Student: The target is a helix-turn-helix transcriptional regulator from Carnobacterium: MIESFAEKVERRLSDKGMTNYFLAKKLGISPSYLSEILNGKKLAIEQRVKIAEYLEFKLEIADVRKPLNVKGKEVAR

The starting antibody Fv, with heavy (HC) and light (LC) chains each numbered sequentially, is: VH: EVQLVESGGGLVQPGGSLRLSCVASGFTFSDYGMNWVRQAPGKGLEWLSYISDDGSSIYYADSVKGRFTISRDNAKNSMYLQMNSLRAEDTAVYYCVRALGGFGSSYIYPFLKSWGQGTLVTVSS VL: DIVMTQSPLSLPVTPGEPASISCRSSQSLLELFFNLLDWYLQKPGQSPQLLIYLASIRASGVPDRFSGSGSGTDFTLKISRVEAEDVGVYYCMQGKLPRTFGQGTRLEIK

Computed backbone of the complex, before any changes:
Amino acid sequence: MIESFAEKVERRLSDKGMTNYFLAKKLGISPSYLSEILNGKKLAIEQRVKIAEYLEFKLEIADVRKPLNVKGKEVAR
Amino acid sequence: EVQLVESGGGLVQPGGSLRLSCVASGFTFSDYGMNWVRQAPGKGLEWLSYISDDGSSIYYADSVKGRFTISRDNAKNSMYLQMNSLRAEDTAVYYCVRALGGFGSSYIYPFLKSWGQGTLVTVSS
Amino acid sequence: DIVMTQSPLSLPVTPGEPASISCRSSQSLLELFFNLLDWYLQKPGQSPQLLIYLASIRASGVPDRFSGSGSGTDFTLKISRVEAEDVGVYYCMQGKLPRTFGQGTRLEIK
Repeated sequence: MIESFAEKVERRLSDKGMTNYFLAKKLGISPSYLSEILNGKKLAIEQRVKIAEYLEFKLEIADVRKPLNVKGKEVAR
Repeated sequence: EVQLVESGGGLVQPGGSLRLSCVASGFTFSDYGMNWVRQAPGKGLEWLSYISDDGSSIYYADSVKGRFTISRDNAKNSMYLQMNSLRAEDTAVYYCVRALGGFGSSYIYPFLKSWGQGTLVTVSS
Repeated sequence: DIVMTQSPLSLPVTPGEPASISCRSSQSLLELFFNLLDWYLQKPGQSPQLLIYLASIRASGVPDRFSGSGSGTDFTLKISRVEAEDVGVYYCMQGKLPRTFGQGTRLEIK
């Protein structure tokens, strides 16, 4: 099973004893904006890079790339 | 929390061999790519080698290719640098450096975040 | 290999004043969405530490008086107000393989 960006973040926050709210404060962004990043409403590539650097986890290309949206066939699934 | 401790440096004659070790703690070692970087006395930094998290991708600077071998043992949280055919110009402090992520997996660039204290290698007759 | 050229190589600065360090690469460092250019500081007697990655992103814990800019082949590190703790040698590094560092810029208080 491939761990999503959000799942990596949630796992690392749990390991470090931090909340989403605390992470948002450390990044200098609102908690609602962080929520949009984590649920996929915002790609926010630079923020994802900062999150991975702060939480010290492996950032993969899939974590910062939109799914392929070519006719909805290879990505929508 | 993150700690990288290099060892194995010392005095060696030209043409000799030496093996450096780096022991990691405070993170899941097997999730991260690792690098060796050196600095000759009074000189700048020189990147030497990279090994991916699972060891499947390995890369060397031209200055050490064929003479140095990077390896890792994830069960021991350790990385190694085998240095053969040593030359006077290999005299340097050698740093173990953790990168976030690894090469060979189409990664976002793994920058060099955590550095050890360094171990000195002196190549002199 | 990609050659990284820093200027100046020596930078005496009066405390409280700005400083600027240039880094040029022999090839474009743009890969996908990112300029693969980092800045490191080595303070006297210490191991290097990451300051800026991907040309413009401050590493966690780095004061906001440090900023990075540039794209392609030309990059700049700026310190808005130099403090005594900023003394050391600054290196740019390009992140393509094989990785290469600039020669370093020694920042000193005058």

Tutor: Every structure and binding outcome here is computed, not measured.

Student: What do HC L100F, HC K113R and LC F34G do?

Tutor: In CDR-H3, HC Leu100 touches target Glu53, and HC Lys113 pairs with target Glu53 and Glu56. LC Phe34, in CDR-L1, covers target Ile45 and Val49. The mutant is less likely to bind, by the model. No reliable pose emerges; removing the ring may cost hydrophobic contact.

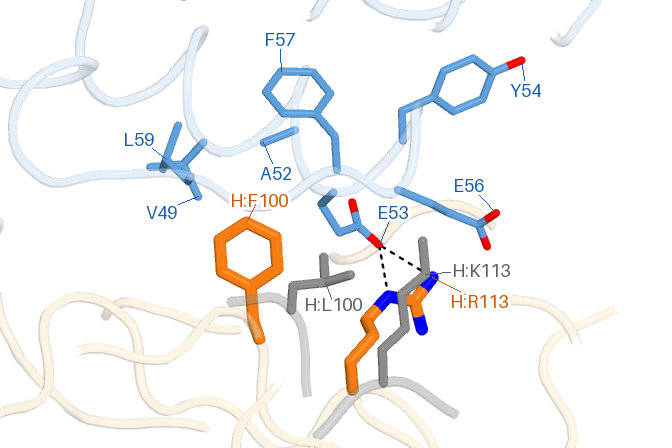
HC L100F and K113R near target Glu53 and Glu56, with old side chains gray, new ones orange and target residues blue. Here and below, any dashes link polar atoms that lie close in one sampled model; only those that persist from model to model count as bonds in the text.

Student: And HC L100V, S106T and Y107I, all in CDR-H3?

Tutor: HC Leu100 meets target Glu53, HC Ser106 grazes target Ile61, and HC Tyr107 lies against target Lys58. These are predicted to be tolerated, without gain, so the starting design stays. The valine shifts to target Glu56, while the other two make only glancing contacts.

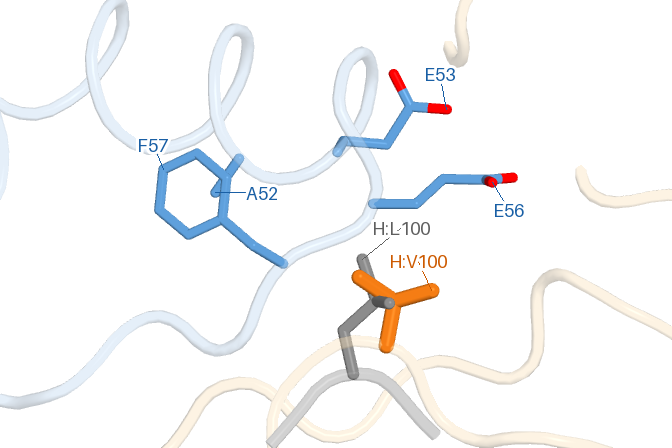
HC L100V near target Glu53 and Glu56.

Student: What about HC A99H and S106R?

Tutor: HC Ala99, in CDR-H3, has no steady contact, and HC Ser106 only brushes the target. The pair is predicted to boost binding and is carried forward. The histidine stays uninvolved, but the arginine forms a salt bridge with target Glu60 and a backbone hydrogen bond with target Ile61, the likely source of the gain.

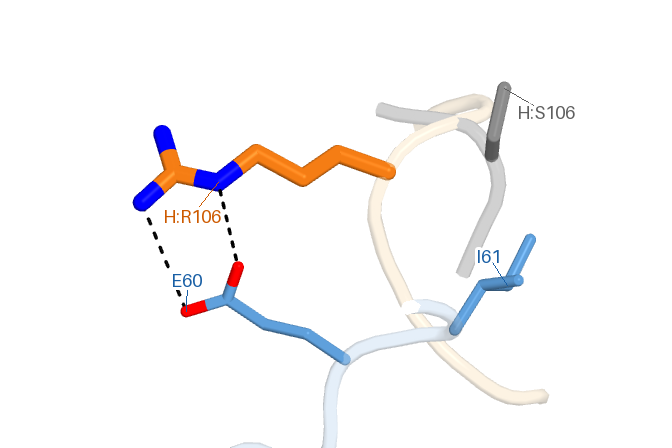
HC S106R beside target Glu60 and Ile61.

Student: Suppose we make HC R106K, LC F34L and LC S60R?

Tutor: HC Arg106 holds target Glu60, LC Phe34 covers target Ile45 and Val49, and LC Ser60, in CDR-L2, hydrogen-bonds to target Glu53. This is computed to be unfavorable. The arginine reaches target Tyr54, but the lysine loses the salt bridge and the leucine loses contact, suggesting that similar charge or hydrophobicity is not enough.

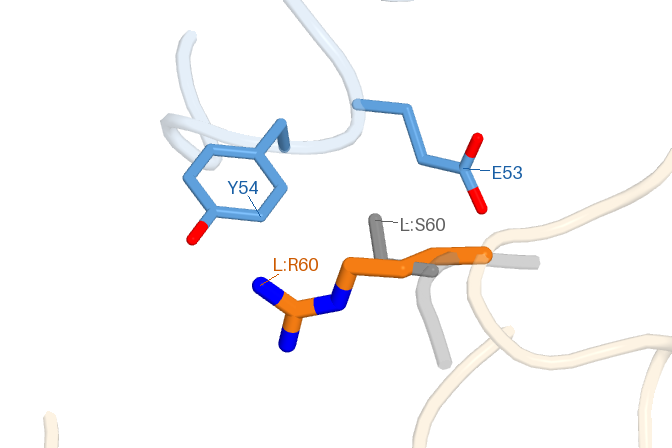
LC S60R near target Glu53 and Tyr54.

Student: How about HC D31E and K113Y?

Tutor: HC Asp31, in CDR-H1, bonds through its backbone to target Lys58; HC Lys113 pairs with target Glu53. The mutant is predicted to bind more weakly. The glutamate reaches target Arg12, while the tyrosine trades a salt bridge for a neutral hydrogen bond, possibly a net loss here.

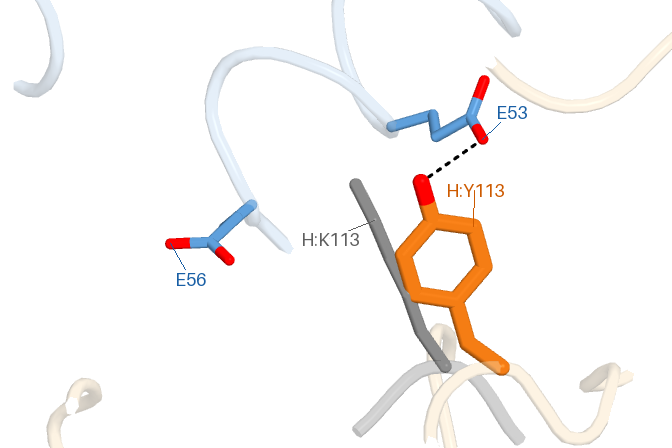
HC K113Y near target Glu53 and Glu56.

Student: And HC D31E with HC Y109F and LC S60Y?

Tutor: HC Asp31 bonds to target Lys58 and LC Ser60 to target Glu53; HC Tyr109, in CDR-H3, lacks steady contact. These are predicted to boost binding greatly, making this the best design so far. HC Glu31 pairs with target Arg12, and LC Tyr60 rests on target Lys26 and Tyr54, while HC Phe109 shows no steady contact. The broader interface probably helps.

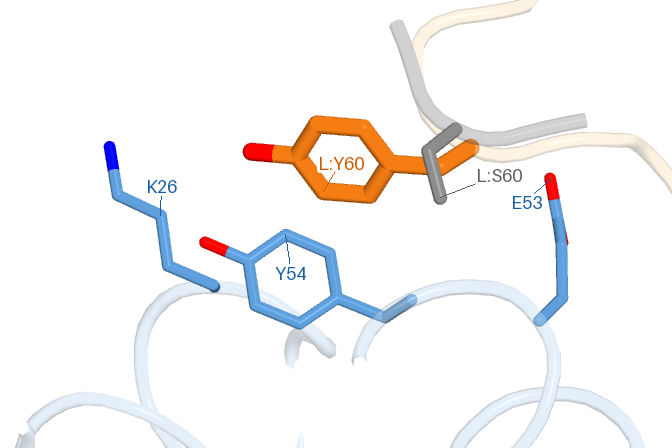
LC S60Y among target Lys26, Glu53 and Tyr54.

Student: What follows from HC R98V, HC R106V and LC L54F?

Tutor: The CDR-H3 arginines pair with target Glu56 and Glu60, respectively, and LC Leu54, in CDR-L2, skims target Val49. The model finds binding far less likely, with no dependable pose. Valine cannot replace either salt bridge, a plausible cause.

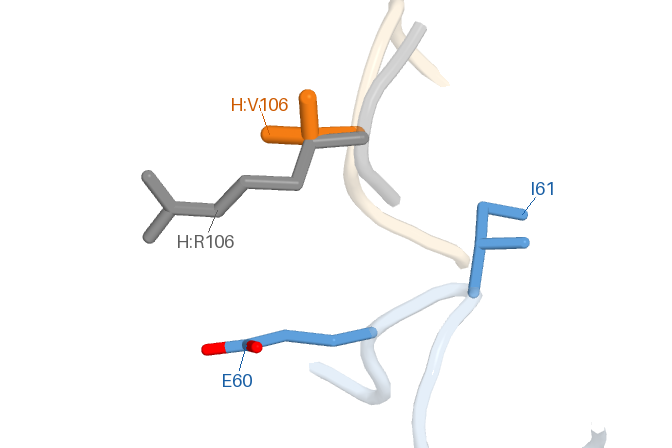
HC R106V near target Glu60 and Ile61.

Student: Consider HC E31D, HC Y32L and LC Y60F.

Tutor: HC Glu31 and its neighbor Tyr32 bond to target Arg12, the tyrosine also to target Glu56's backbone. LC Tyr60 contacts target Lys26 and Tyr54. The set is predicted to diminish binding. The aspartate keeps the salt bridge and the phenylalanine touches more residues, so suspicion falls on the leucine, which scarcely reaches the target.

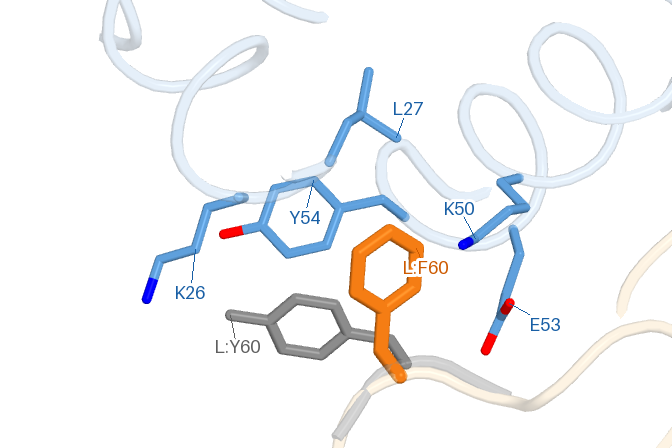
LC Y60F among target Lys26, Leu27, Lys50, Glu53 and Tyr54.

Student: What of HC Y107F and LC Y53F?

Tutor: HC Tyr107 lies against target Lys58 and Glu60. Framework residue LC Tyr53 touches target Val49 and hydrogen-bonds to target Glu53. Weaker binding is predicted. Both rings keep their packing, so the lost hydrogen bond may be responsible.

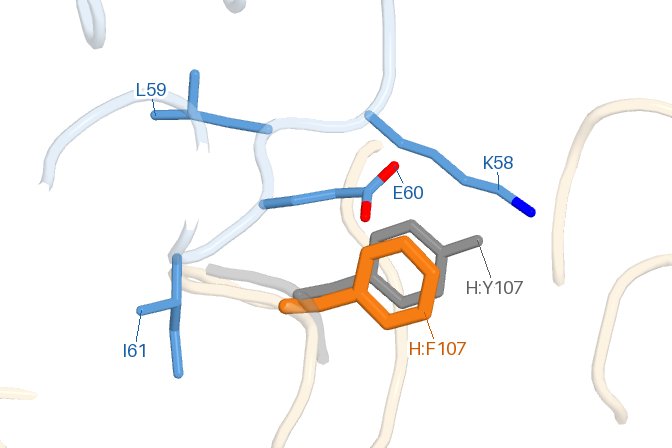
HC Y107F beside target Lys58 and Glu60.

Student: And HC D53S, HC I108Y and LC Y60S?

Tutor: HC Asp53, in CDR-H2, pairs with target Lys58. HC Ile108, in CDR-H3, lies along target Leu59 through Ile61, and LC Tyr60 contacts target Lys26 and Tyr54. This is predicted to be very damaging. Both HC positions disengage, and the target Arg12 bonds vanish; perhaps tyrosine is too bulky to replace the isoleucine.

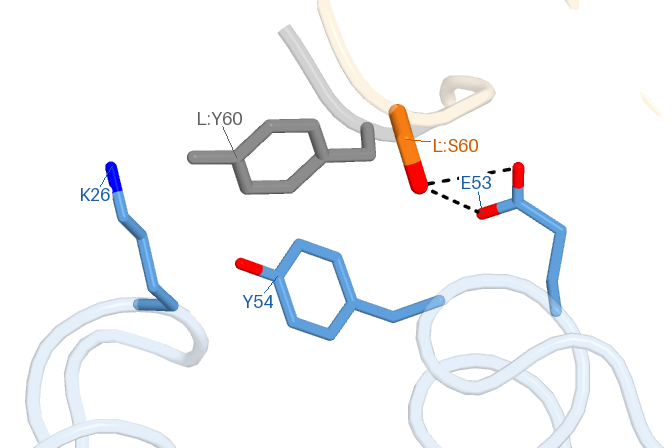
LC Y60S near target Lys26, Glu53 and Tyr54.

Student: How do HC G102A and Y107V fare?

Tutor: HC Gly102, in CDR-H3, grazes target Lys58, which HC Tyr107 contacts along with target Glu60. The result is computed to be unfavorable. The alanine meets target Lys58, but the valine loses contact and HC Ile108 loses its backbone bond to target Leu59, suggesting the ring steadies this loop.

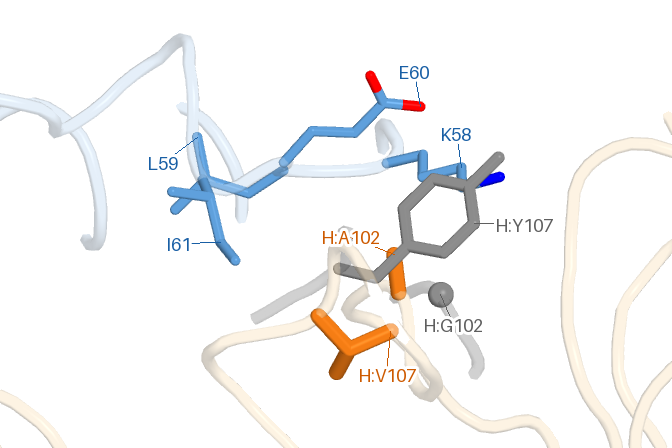
HC Y107V and G102A near target Lys58 and Glu60.

Student: What if HC G102A comes with LC I57V and R58Y?

Tutor: HC Gly102 skims target Lys58. In CDR-L2, LC Ile57 contacts target Glu46, Val49 and Lys50, while LC Arg58 brushes target Lys50 and Glu53. The mutant is predicted to bind much more weakly. The alanine and valine keep those contacts and the tyrosine has none, changes too small to explain the drop.

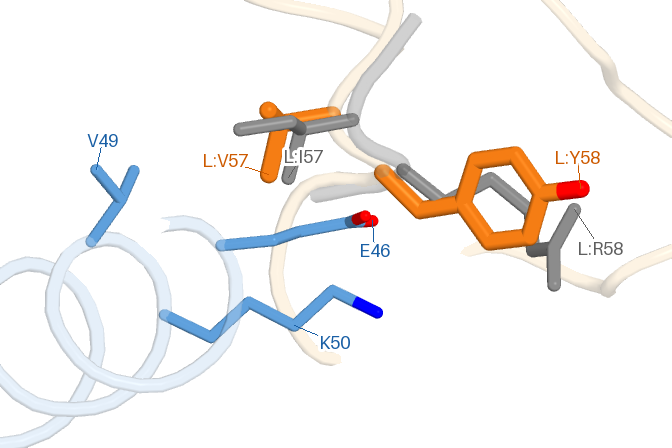
LC I57V and R58Y near target Glu46, Val49 and Lys50.

Student: Now HC G101T and LC F33W?

Tutor: HC Gly101, in CDR-H3, grazes target Lys58; LC Phe33, in CDR-L1, touches target Val64. Binding becomes far less likely, by the model. The threonine makes no steady contact, the tryptophan moves to target Arg65, and the target Arg12 bonds disappear. Added bulk may displace the loops.

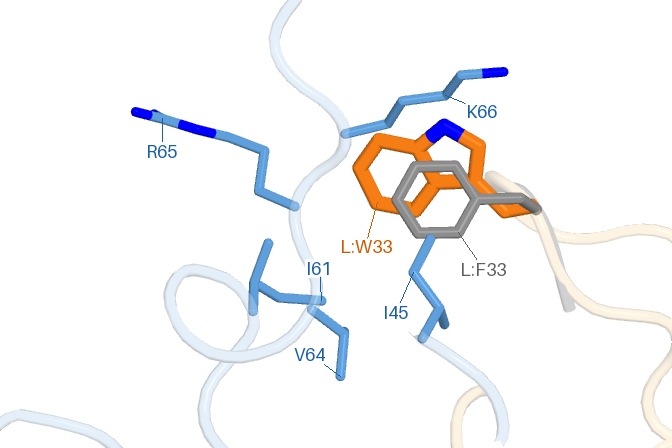
LC F33W near target Val64 and Arg65.

Student: And HC Y32L with K113L?

Tutor: HC Tyr32 bonds to target Arg12 and Glu56, and HC Lys113 pairs with target Glu53. These are computed to be strongly unfavorable. Despite new contacts nearby, both leucines only brush the target, probably fitting this charged surface poorly.

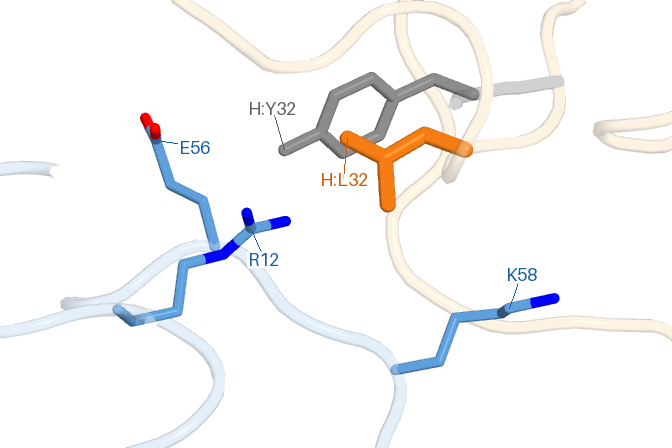
HC Y32L near target Arg12, Glu56 and Lys58.

Student: What about LC F34L and Y60S?

Tutor: LC Phe34 covers target Ile45, Val49 and Val64; LC Tyr60 contacts target Lys26 and Tyr54. The pair is predicted to diminish binding sharply. The leucine disengages and the serine only hydrogen-bonds to target Glu53, so lost aromatic packing is the likely reason.

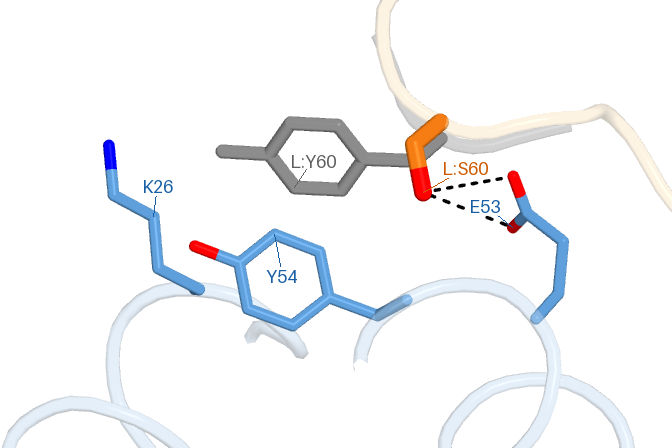
LC Y60S beside target Lys26, Glu53 and Tyr54.

Student: Take HC G102W, LC F34L and LC Y53R.

Tutor: HC Gly102 skims target Lys58, LC Phe34 covers the hydrophobic patch around target Val49, and LC Tyr53 bonds to target Glu53. This is predicted to be severely damaging. Without a credible pose, crowding by tryptophan and loss of two rings are only possible explanations.

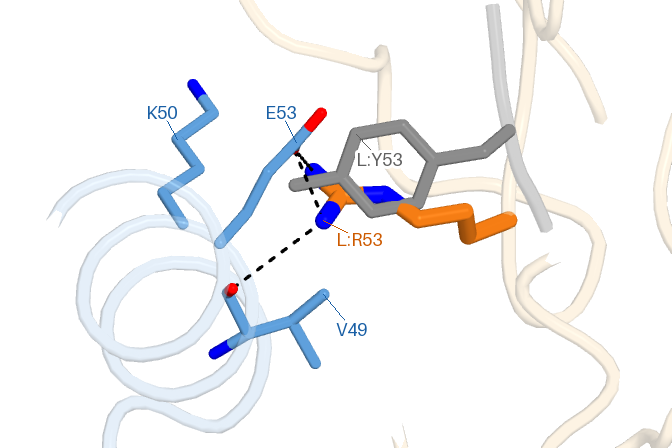
LC Y53R near target Val49, Lys50 and Glu53.

Student: How about HC Y107I, LC F33Y and LC Y60M?

Tutor: The old rings touch target Lys58 and Glu60, target Val64, and target Lys26 and Tyr54, respectively. Much weaker binding is predicted. The new tyrosine bonds to target Glu74, but the isoleucine hardly makes contact, the methionine misses target Lys26, and the target Arg12 bonds go. Those losses probably dominate.

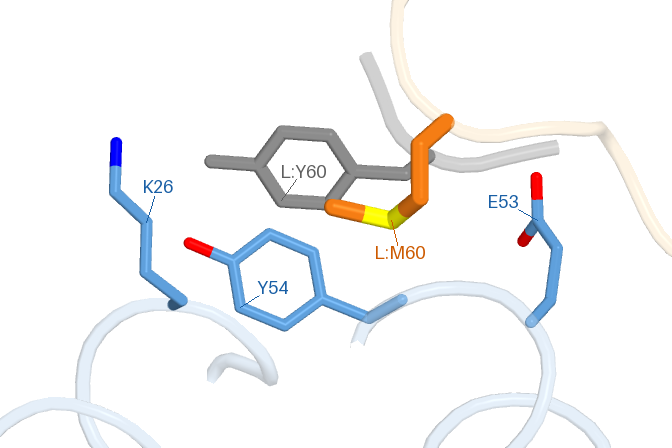
LC Y60M near target Lys26, Glu53 and Tyr54.

Student: And HC Y32F, P110G and K113Y?

Tutor: HC Tyr32 bonds to target Arg12 and Glu56, HC Pro110 in CDR-H3 lacks steady contact, and HC Lys113 pairs with target Glu53. The combination is predicted to be advantageous and is kept. The phenylalanine rests on target Glu56 and the tyrosine on target Glu53; the glycine makes no steady contact. These contacts don't explain the gain. K113Y appeared in an unfavorable mutant earlier, so context may matter, perhaps glycine's flexibility.

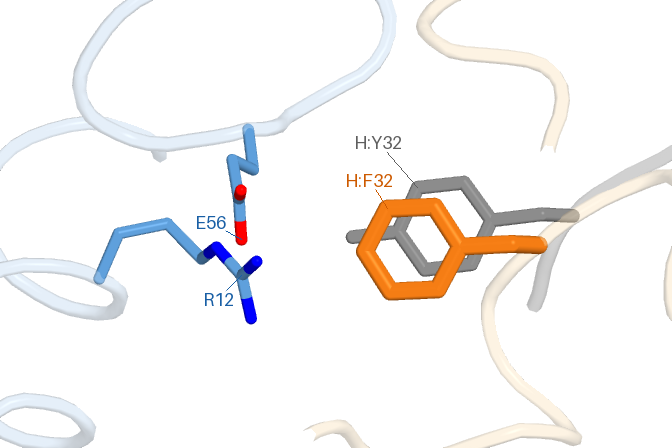
HC Y32F near target Arg12 and Glu56.

Student: Which design is best overall?

Tutor: That last mutant, predicted to bind far more tightly than the start. It carries HC D31E, Y32F, A99H, S106R, Y109F, P110G and K113Y, plus LC S60Y: VH: EVQLVESGGGLVQPGGSLRLSCVASGFTFSEFGMNWVRQAPGKGLEWLSYISDDGSSIYYADSVKGRFTISRDNAKNSMYLQMNSLRAEDTAVYYCVRHLGGFGSRYIFGFLYSWGQGTLVTVSS VL: DIVMTQSPLSLPVTPGEPASISCRSSQSLLELFFNLLDWYLQKPGQSPQLLIYLASIRAYGVPDRFSGSGSGTDFTLKISRVEAEDVGVYYCMQGKLPRTFGQGTRLEIK

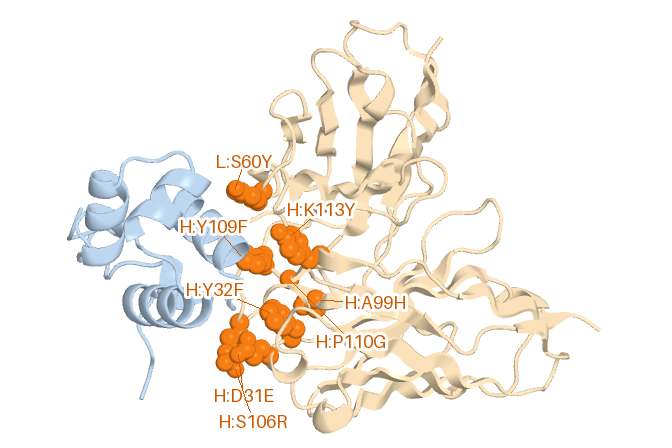
The final complex, target pale blue and binder pale orange, with side chains that differ from the start as orange spheres.

Student: What does this target want from a binder?

Tutor: The predictions favor complementary charges: HC Glu31 and Asp53 for target Arg12 and Lys58, and HC Arg98 and Arg106 for target Glu56 and Glu60. They favor hydrophobic cover too: HC Ile108 along target Leu59 through Val64, and LC Phe34, LC Ile57 and HC Phe109 around target Val49. Rings suit HC positions 32 and 107, and tyrosines suit LC positions 53 and 60, beside target Glu53 and Tyr54.

They generally disfavor replacing those rings with smaller or aliphatic side chains, removing the charge pairs above, or enlarging HC Gly101 and Gly102. Since substitutions always came in groups, each individual preference remains an inference.